# Reading a nanobody interface on an acyl carrier protein

The target is an acyl carrier protein from Thermotoga, a member of the family of small proteins that ferry growing fatty acid chains between enzymes.

Target sequence: MGGLHVERKKLMAKFVEIASEKMGKDLETVDEENTFEELGFDSIDVIDLVMFFEDEFALRIEDEEISKIRKVKDLIDIVIKKLEEIDDEVSEG

The site has two parts. A helical stretch of the target presents H5, K9, M12, A13, V16, E17, S20 and E21, and the loop that follows adds D26, L27, E28, T29, V30 and D31. Together they offer a mix of hydrophobic and polar side chains, many of them acidic.

The binder is a nanobody of 119 residues, with three variable loops (CDR1, CDR2 and CDR3) mounted on a framework.

Starting sequence: EVQLVESGGGVVQPGGSLRLSCAASGFTFSFLIMYWYRQAAGIERELIASIHSDGNTYYVDSVKGRFTISRDNSENTMYLQMNSLRAEDTGLYYCATYIETDDKLLAVWGQGTLVTVSS

Folding the sequences together gives this model.
Amino acid sequence: MGGLHVERKKLMAKFVEIASEKMGKDLETVDEENTFEELGFDSIDVIDLVMFFEDEFALRIEDEEISKIRKVKDLIDIVIKKLEEIDDEVSEG
Amino acid sequence: EVQLVESGGGVVQPGGSLRLSCAASGFTFSFLIMYWYRQAAGIERELIASIHSDGNTYYVDSVKGRFTISRDNSENTMYLQMNSLRAEDTGLYYCATYIETDDKLLAVWGQGTLVTVSS
């Protein structure tokens, strides 16, 4: 599995996939700079979205981190960071 | 001219079957996730099924076991086989996808095809 090769574009596509398939959202235009509020997500939606990303990528995102998520890019940044941490741990182990 | 065109809608009795088609033009279909949505009167549009570029599929619970999504990349066309239709399946059926433009994802929607399930 090439966690180091997960591109932001792939994570954007995954966001739209999850939003559509798991959450019933029909999004029009999605930009990293969009806030989740602009896209029609409330705080419960964001928690659910994070849980779907955790399941998809076998990650854990702490409640403190979740509370700081406002924009699509915030979620993408956290996911990339967590994937890089996993790759580093495997390399060291 | 990016375009999706649905066809195959019609009137059918409960328990009947219909096969919907979604023809794409102006873009490469084969690498995209394709979606079927439906919209009943007075209700917001809802996702019912999707098919990924690798062939993996997703269905909402209300259509699992009754509907089958498929794609023919050589014909740039997606299908929805609908079996065991119910009155609550009545609505406009849309296909959709997301395409990359610059640094954004843009939804592309068809115009819809009407399915009426009535006795």
């Amino acid at each position: 599995m090439g966690g180091l090769h997960v591109e932001r574009k792939k994570l954007m596509a995954k966001f739209v996939e999850i939003a559509s398939e798991k959450m019933g959202k029909d999004l029009e235009t999605v930009d990293e700079e969009n806030t989740f509020e602009e896209l029609g997500f409330d705080s419960i939606d964001v928690i659910d979205l994070v849980m779907f990303f955790e399941d998809e990528f076998a990650l854990r995102i702490e409640d403190e981190e979740i509370s700081k998520i406002r924009k699509v890019k915030d979620l993408i940044d956290i996911v990339i960071k967590k994937l890089e941490e996993i790759d580093d741990e495997v390399s060291e182990g | 001219e990016v375009q999706l065109v649905e066809s195959g809608g019609g009137v059918v009795q409960p328990g009947g079957s219909l096969r919907l088609s979604c023809a794409a033009s102006g873009f490469t279909f084969s690498f995209l996730i394709m979606y079927w949505y439906r919209q009943a009167a007075g209700i917001e549009r809802e996702l019912i099924a999707s098919i990924h570029s690798d062939g993996n599929t997703y269905y909402v619970d209300s259509v699992k076991g009754r509907f089958t999504i498929s794609r023919d990349n050589s014909e740039n066309t997606m299908y929805l086989q609908m079996n065991s239709l119910r009155a609550e399946d009545t609505g406009l059926y849309y296909c959709a996808t997301y395409i990359e433009t610059d640094d954004k994802l843009l939804a592309v929607w068809g115009q819809g095809t009407l399915v009426t399930v009535s006795s």

Nothing here is measured in a lab: both the structures and the effects on binding are computer predictions. Each mutant adds one substitution to the parent sequence, meaning the best design so far, and is compared with it. Residues are numbered sequentially along each chain, without an antibody numbering scheme.

## CDR3 where the helix meets the loop

The Y98L mutant should bind the target less avidly than the parent sequence. The binder's Y98, in CDR3, rests against target V16 and L27 and hydrogen bonds to the L27 backbone, tying the two parts of the site together. Leucine is hydrophobic too, but it is shorter and has no hydroxyl. The mutant cannot be placed reliably on the target, and tyrosine stays.

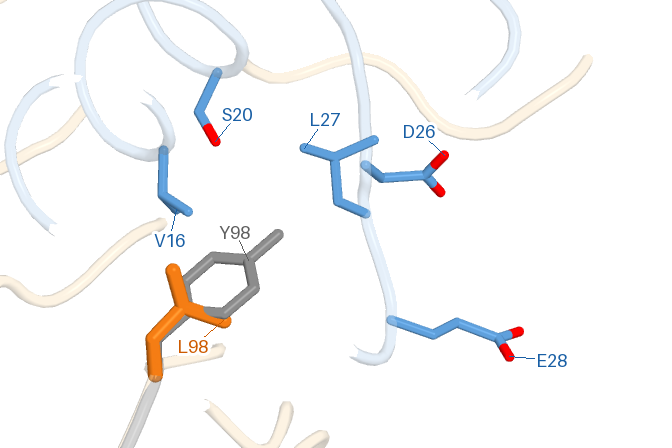
Y98L laid onto the parent's pose, with the old side chain in gray, the new one in orange, and target V16, S20, D26, L27 and E28 in blue. In every panel, a dashed line is a polar contact in that particular model; the discussion ignores those that don't recur across predictions.

Y98M, at the same position, is a probable impairment. Methionine is longer and more flexible than leucine, yet it also leaves the binding mode uncertain. Taken together, the two mutants suggest that hydrophobicity alone is not enough here, although they cannot separate the value of tyrosine's ring from that of its hydroxyl.

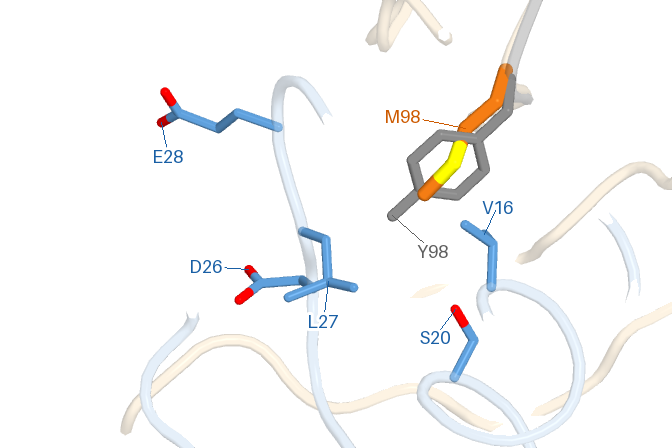
Y98M laid onto the parent's pose, near target V16, S20 and L27.

## CDR2 and the helix glutamates

H52K appears to impair predicted binding. In the parent, H52 of CDR2 lies against target E17 and hydrogen bonds to E21. A lysine would seem a natural partner for two glutamates, but no dependable complex emerges. The compact ring of histidine may hold a hydrogen bond donor in place in a way that a flexible chain does not.

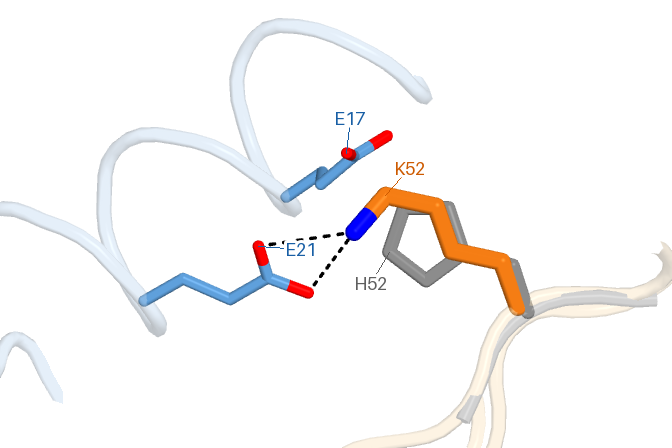
H52K beside target E17 and E21.

## CDR3 along the end of the target loop

Next comes K104I, probably a worse binder than the parent. The binder's K104 runs alongside target T29 and D31, and with isoleucine there the nanobody has no clear position on the target. Lysine makes no salt bridge in the parent, but its charge and flexibility may still suit this polar, acidic edge better than a branched hydrocarbon.

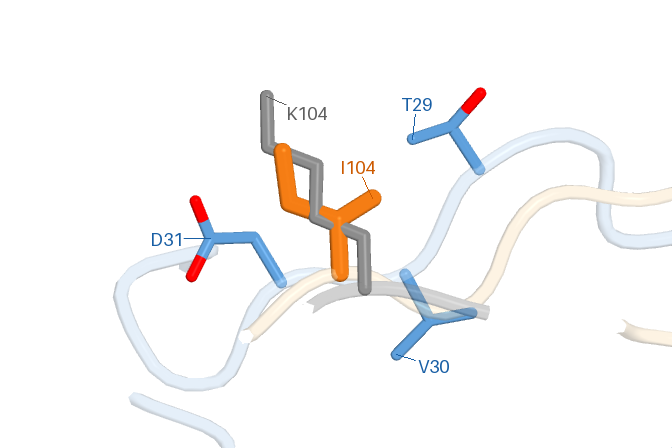
K104I beside target T29, V30 and D31.

The L105K variant looks, in the prediction, like a worse binder than the parent sequence. Binder L105 nestles against target M12 and V16, while its backbone hydrogen bonds to that of V30. The mutant gives no trustworthy structure to inspect, but a charged amine would plausibly pay a price for shedding water on this hydrophobic patch.

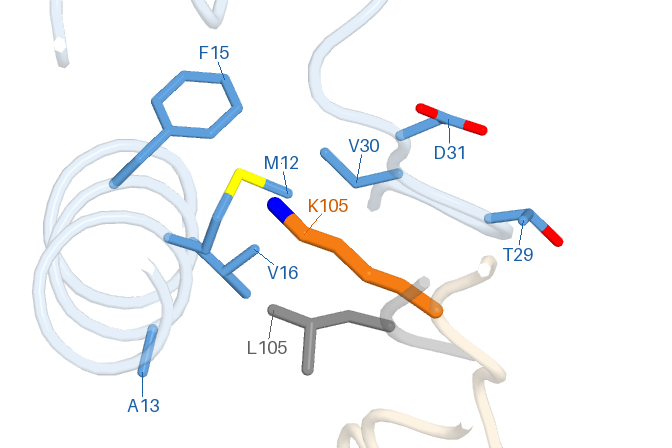
L105K laid onto the parent's pose, near target M12, A13, V16 and V30.

## CDR1 and CDR2 against the helix

With Y58D introduced, the computed affinity falls. Y58, in CDR2, leans on target E21 and hydrogen bonds to its backbone. Aspartate gives up the ring's reach and brings a negative charge toward a glutamate. Either could be responsible, and the mutant's placement is too uncertain to say which.

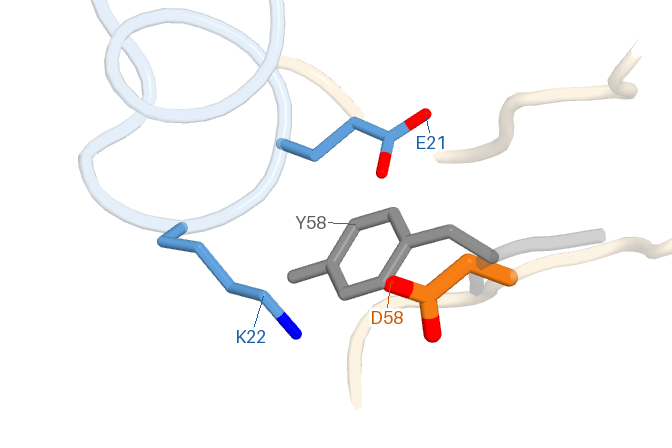
Y58D beside target E21 and K22.

The I33R mutant is expected to bind less tightly than the parent sequence. I33, in CDR1, sits against target E17. Arginine could in principle pair with that glutamate, but the prediction settles on no convincing complex. A glutamate has a hydrocarbon stem as well as a charged tip, and a compact nonpolar neighbor may fit it better here. The starting design remains the parent.

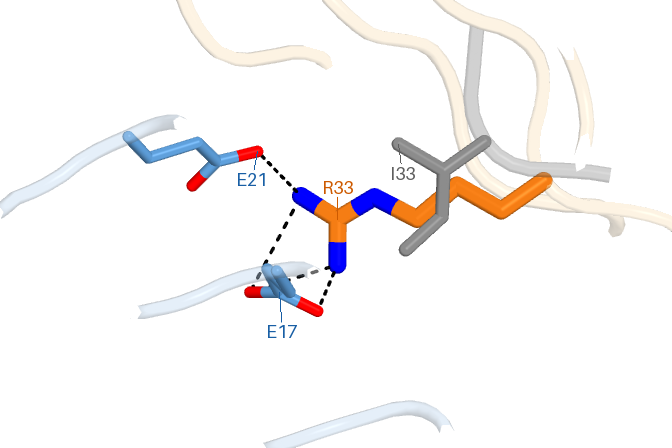
I33R beside target E17 and E21.

## The base of CDR3 and the acidic loop

A107R is a probable improvement, and a large one. The binder's A107 touches target E28 and shares a backbone hydrogen bond with it. Arginine keeps both interactions and adds salt bridges to D26 and E28, while the nearby framework residue W109 gains a hydrogen bond to E28. The likely explanation is that the backbone pairing already holds this position beside two acidic side chains, where a positive charge can make use of them. A107R is carried forward into the parent sequence.

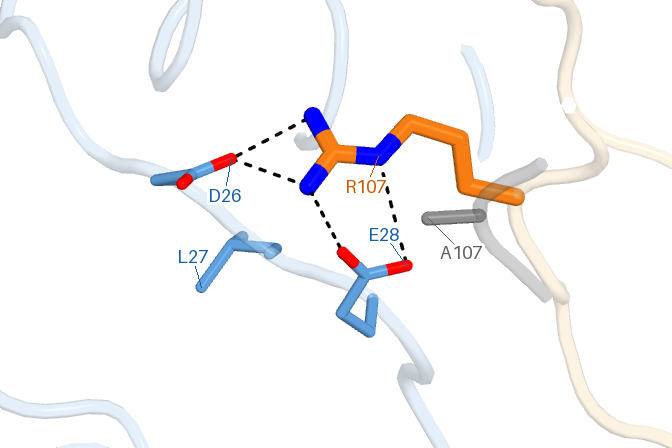
A107R beside target D26, L27 and E28.

R107H appears to weaken modelled binding severely. Histidine preserves the backbone pairing and contact with target E28, and adds a hydrogen bond to the L27 backbone, but both salt bridges disappear. Elsewhere, binder Y37 comes into contact with target D26, while binder E100 loses a salt bridge to K9 and binder W109 loses its hydrogen bond to E28. Histidine is mostly uncharged at neutral pH, which points to charge as the important feature of this position. Arginine stays.

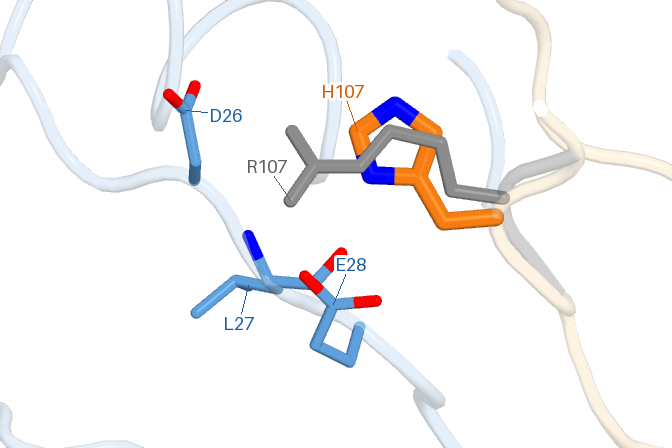
R107H beside target D26, L27 and E28.

## The middle of CDR3

T101V probably makes a better binder than the parent. Neither threonine nor valine at this CDR3 position has a lasting contact with the target, so the contacts do not explain the gain. The two residues are nearly the same shape, and trading a hydroxyl for a methyl group might influence how the loop folds, but that is speculation. V101 joins R107 in the parent sequence.

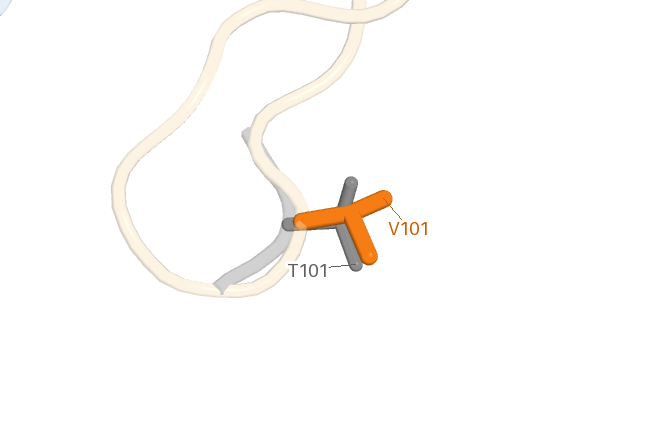
T101V, with no target residue close enough to be drawn.

## CDR2 around target E21

The S50R variant is predicted to be a far worse binder than the parent sequence. The small S50 side chain in CDR2 hydrogen bonds to target E21. With arginine, the nanobody no longer finds a well-defined seat. If serine already reaches the glutamate, there may simply be no room for a much longer residue, however complementary its charge.

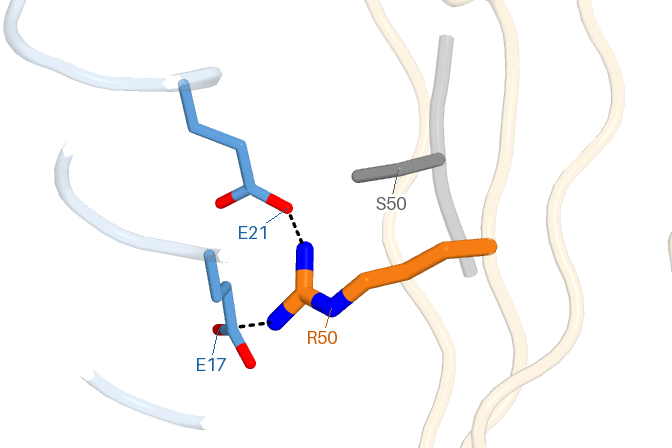
S50R beside target E17 and E21.

With H52F in place, the expected affinity drops sharply. Phenylalanine still lies against target E17 and also reaches K14, but it cannot make histidine's hydrogen bond to E21. Lysine offered a donor without a ring, and phenylalanine offers a ring without a donor. Since both fall short, this position seems to need the combination.

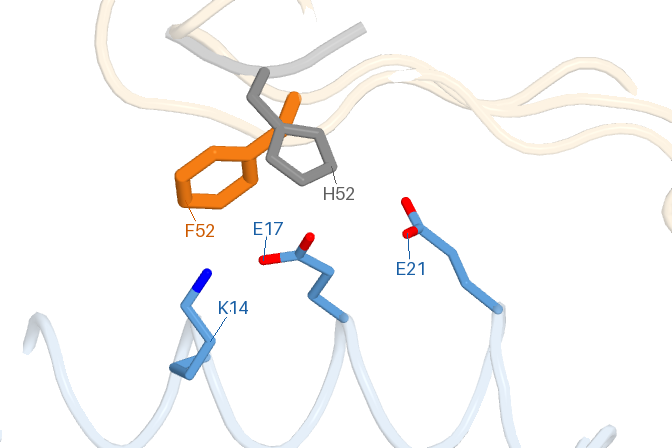
H52F beside target K14, E17 and E21.

## CDR3 across the loop and the hydrophobic patch

The R107Y mutant should bind the target far less avidly than the parent sequence. Tyrosine cannot replace arginine's salt bridges to target D26 and E28, and no reliable arrangement of the complex is found. As with histidine, a sizeable side chain that can hydrogen bond seems to be no substitute for a positive charge.

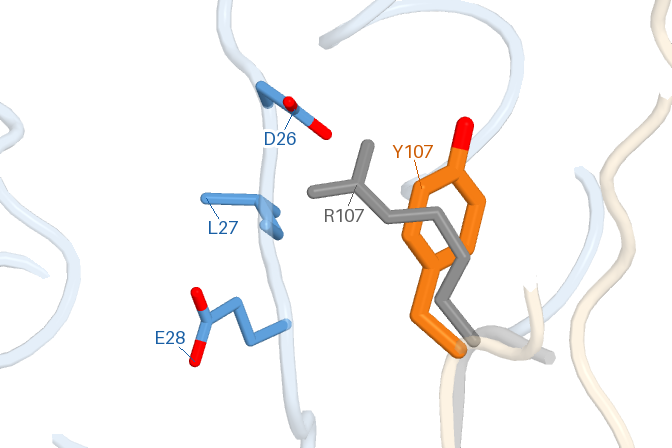
R107Y beside target D26, L27 and E28.

L105Y is a probable impairment, by a wide margin. In the current parent, binder L105 contacts target M12 and pairs with the V30 backbone. Tyrosine keeps both interactions, also touches A13 and V16, and hydrogen bonds to the K9 backbone. Those contacts do not account for the loss. Perhaps the bulkier, more polar ring sits awkwardly where leucine fits comfortably. Whatever the cause, touching more of the target does not guarantee a better prediction.

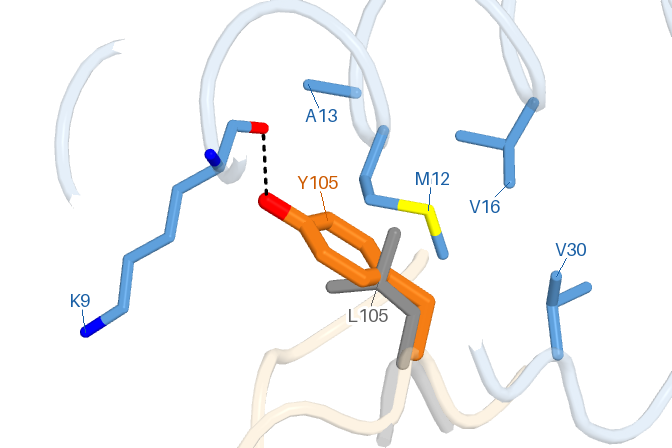
L105Y among target K9, M12, A13, V16 and V30.

R107K appears to improve predicted binding. Lysine retains the salt bridge to target D26, along with the backbone pairing and contact at E28, but gives up the E28 salt bridge. Elsewhere, binder Y35 gains a hydrogen bond to target S20 and binder Y37 settles against D26, while binder K104 loses touch with T29.

Across all the residues tried at position 107, the common thread seems to be a positive charge that reaches D26, with no need to bridge E28 as well. The slimmer lysine may also let neighboring parts of the nanobody sit more favorably. K107 replaces arginine in the parent sequence.

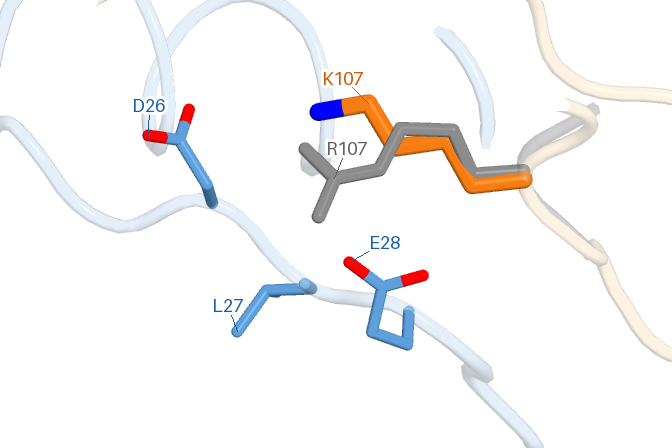
R107K beside target D26, L27 and E28.

## CDR1 beside target E17

With I33Q introduced, the computed affinity declines. Glutamine keeps the contact with target E17 and adds a hydrogen bond to it, but the bond between binder Y35 and target S20 is lost. Arginine and glutamine have now both fared worse than isoleucine, which suggests that a compact nonpolar side chain seats CDR1 better than a longer polar one. Isoleucine stays.

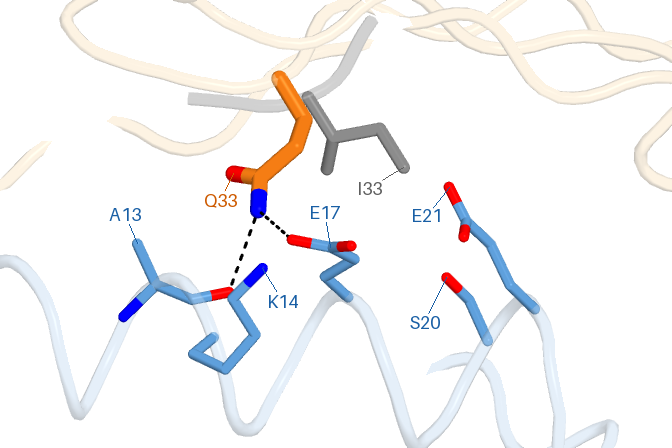
I33Q near target A13, K14, E17, S20 and E21.

## The whole interface

The best design of the series carries T101V and A107K relative to the start. It is predicted to bind far better than the starting design, and its interface is modelled with confidence.

Final sequence: EVQLVESGGGVVQPGGSLRLSCAASGFTFSFLIMYWYRQAAGIERELIASIHSDGNTYYVDSVKGRFTISRDNSENTMYLQMNSLRAEDTGLYYCATYIEVDDKLLKVWGQGTLVTVSS

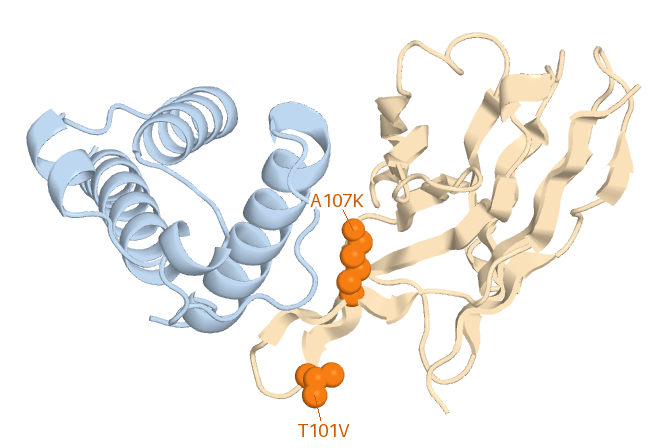
The final complex, with the target in pale blue, the binder in pale orange, and the side chains that differ from the start, V101 and K107, as orange spheres.

## What this target wants from a binder

Along the target loop, the predictions favor a CDR3 that pairs backbone to backbone with E28 and V30 and offers a positive charge to D26. Binder position 107 supplies that charge: lysine does best and arginine comes next, while alanine, histidine and tyrosine trail far behind. Lysine is also preferred to isoleucine at binder position 104, beside target D31. Valine is favored over threonine at position 101, for reasons the contacts do not reveal.

On the hydrophobic part of the site, the predictions favor leucine at binder position 105, against target M12 and V16, over either lysine or tyrosine. At position 98 they favor tyrosine, which spans target V16 and L27 and bonds to the loop backbone.

Around target E17 and E21, fit seems to count for more than charge. The favored binder residues are a nonpolar I33, a small hydrogen-bonding S50, a polar ring at H52 and an aromatic Y58. The changes to avoid are an acid at position 58, the loss of the hydrogen bond at 52, a longer polar residue at 33, and long cationic side chains placed against these glutamates. On this acidic surface, added positive charge is predicted to help at only one of the positions tried, where the backbone already holds it beside the target loop.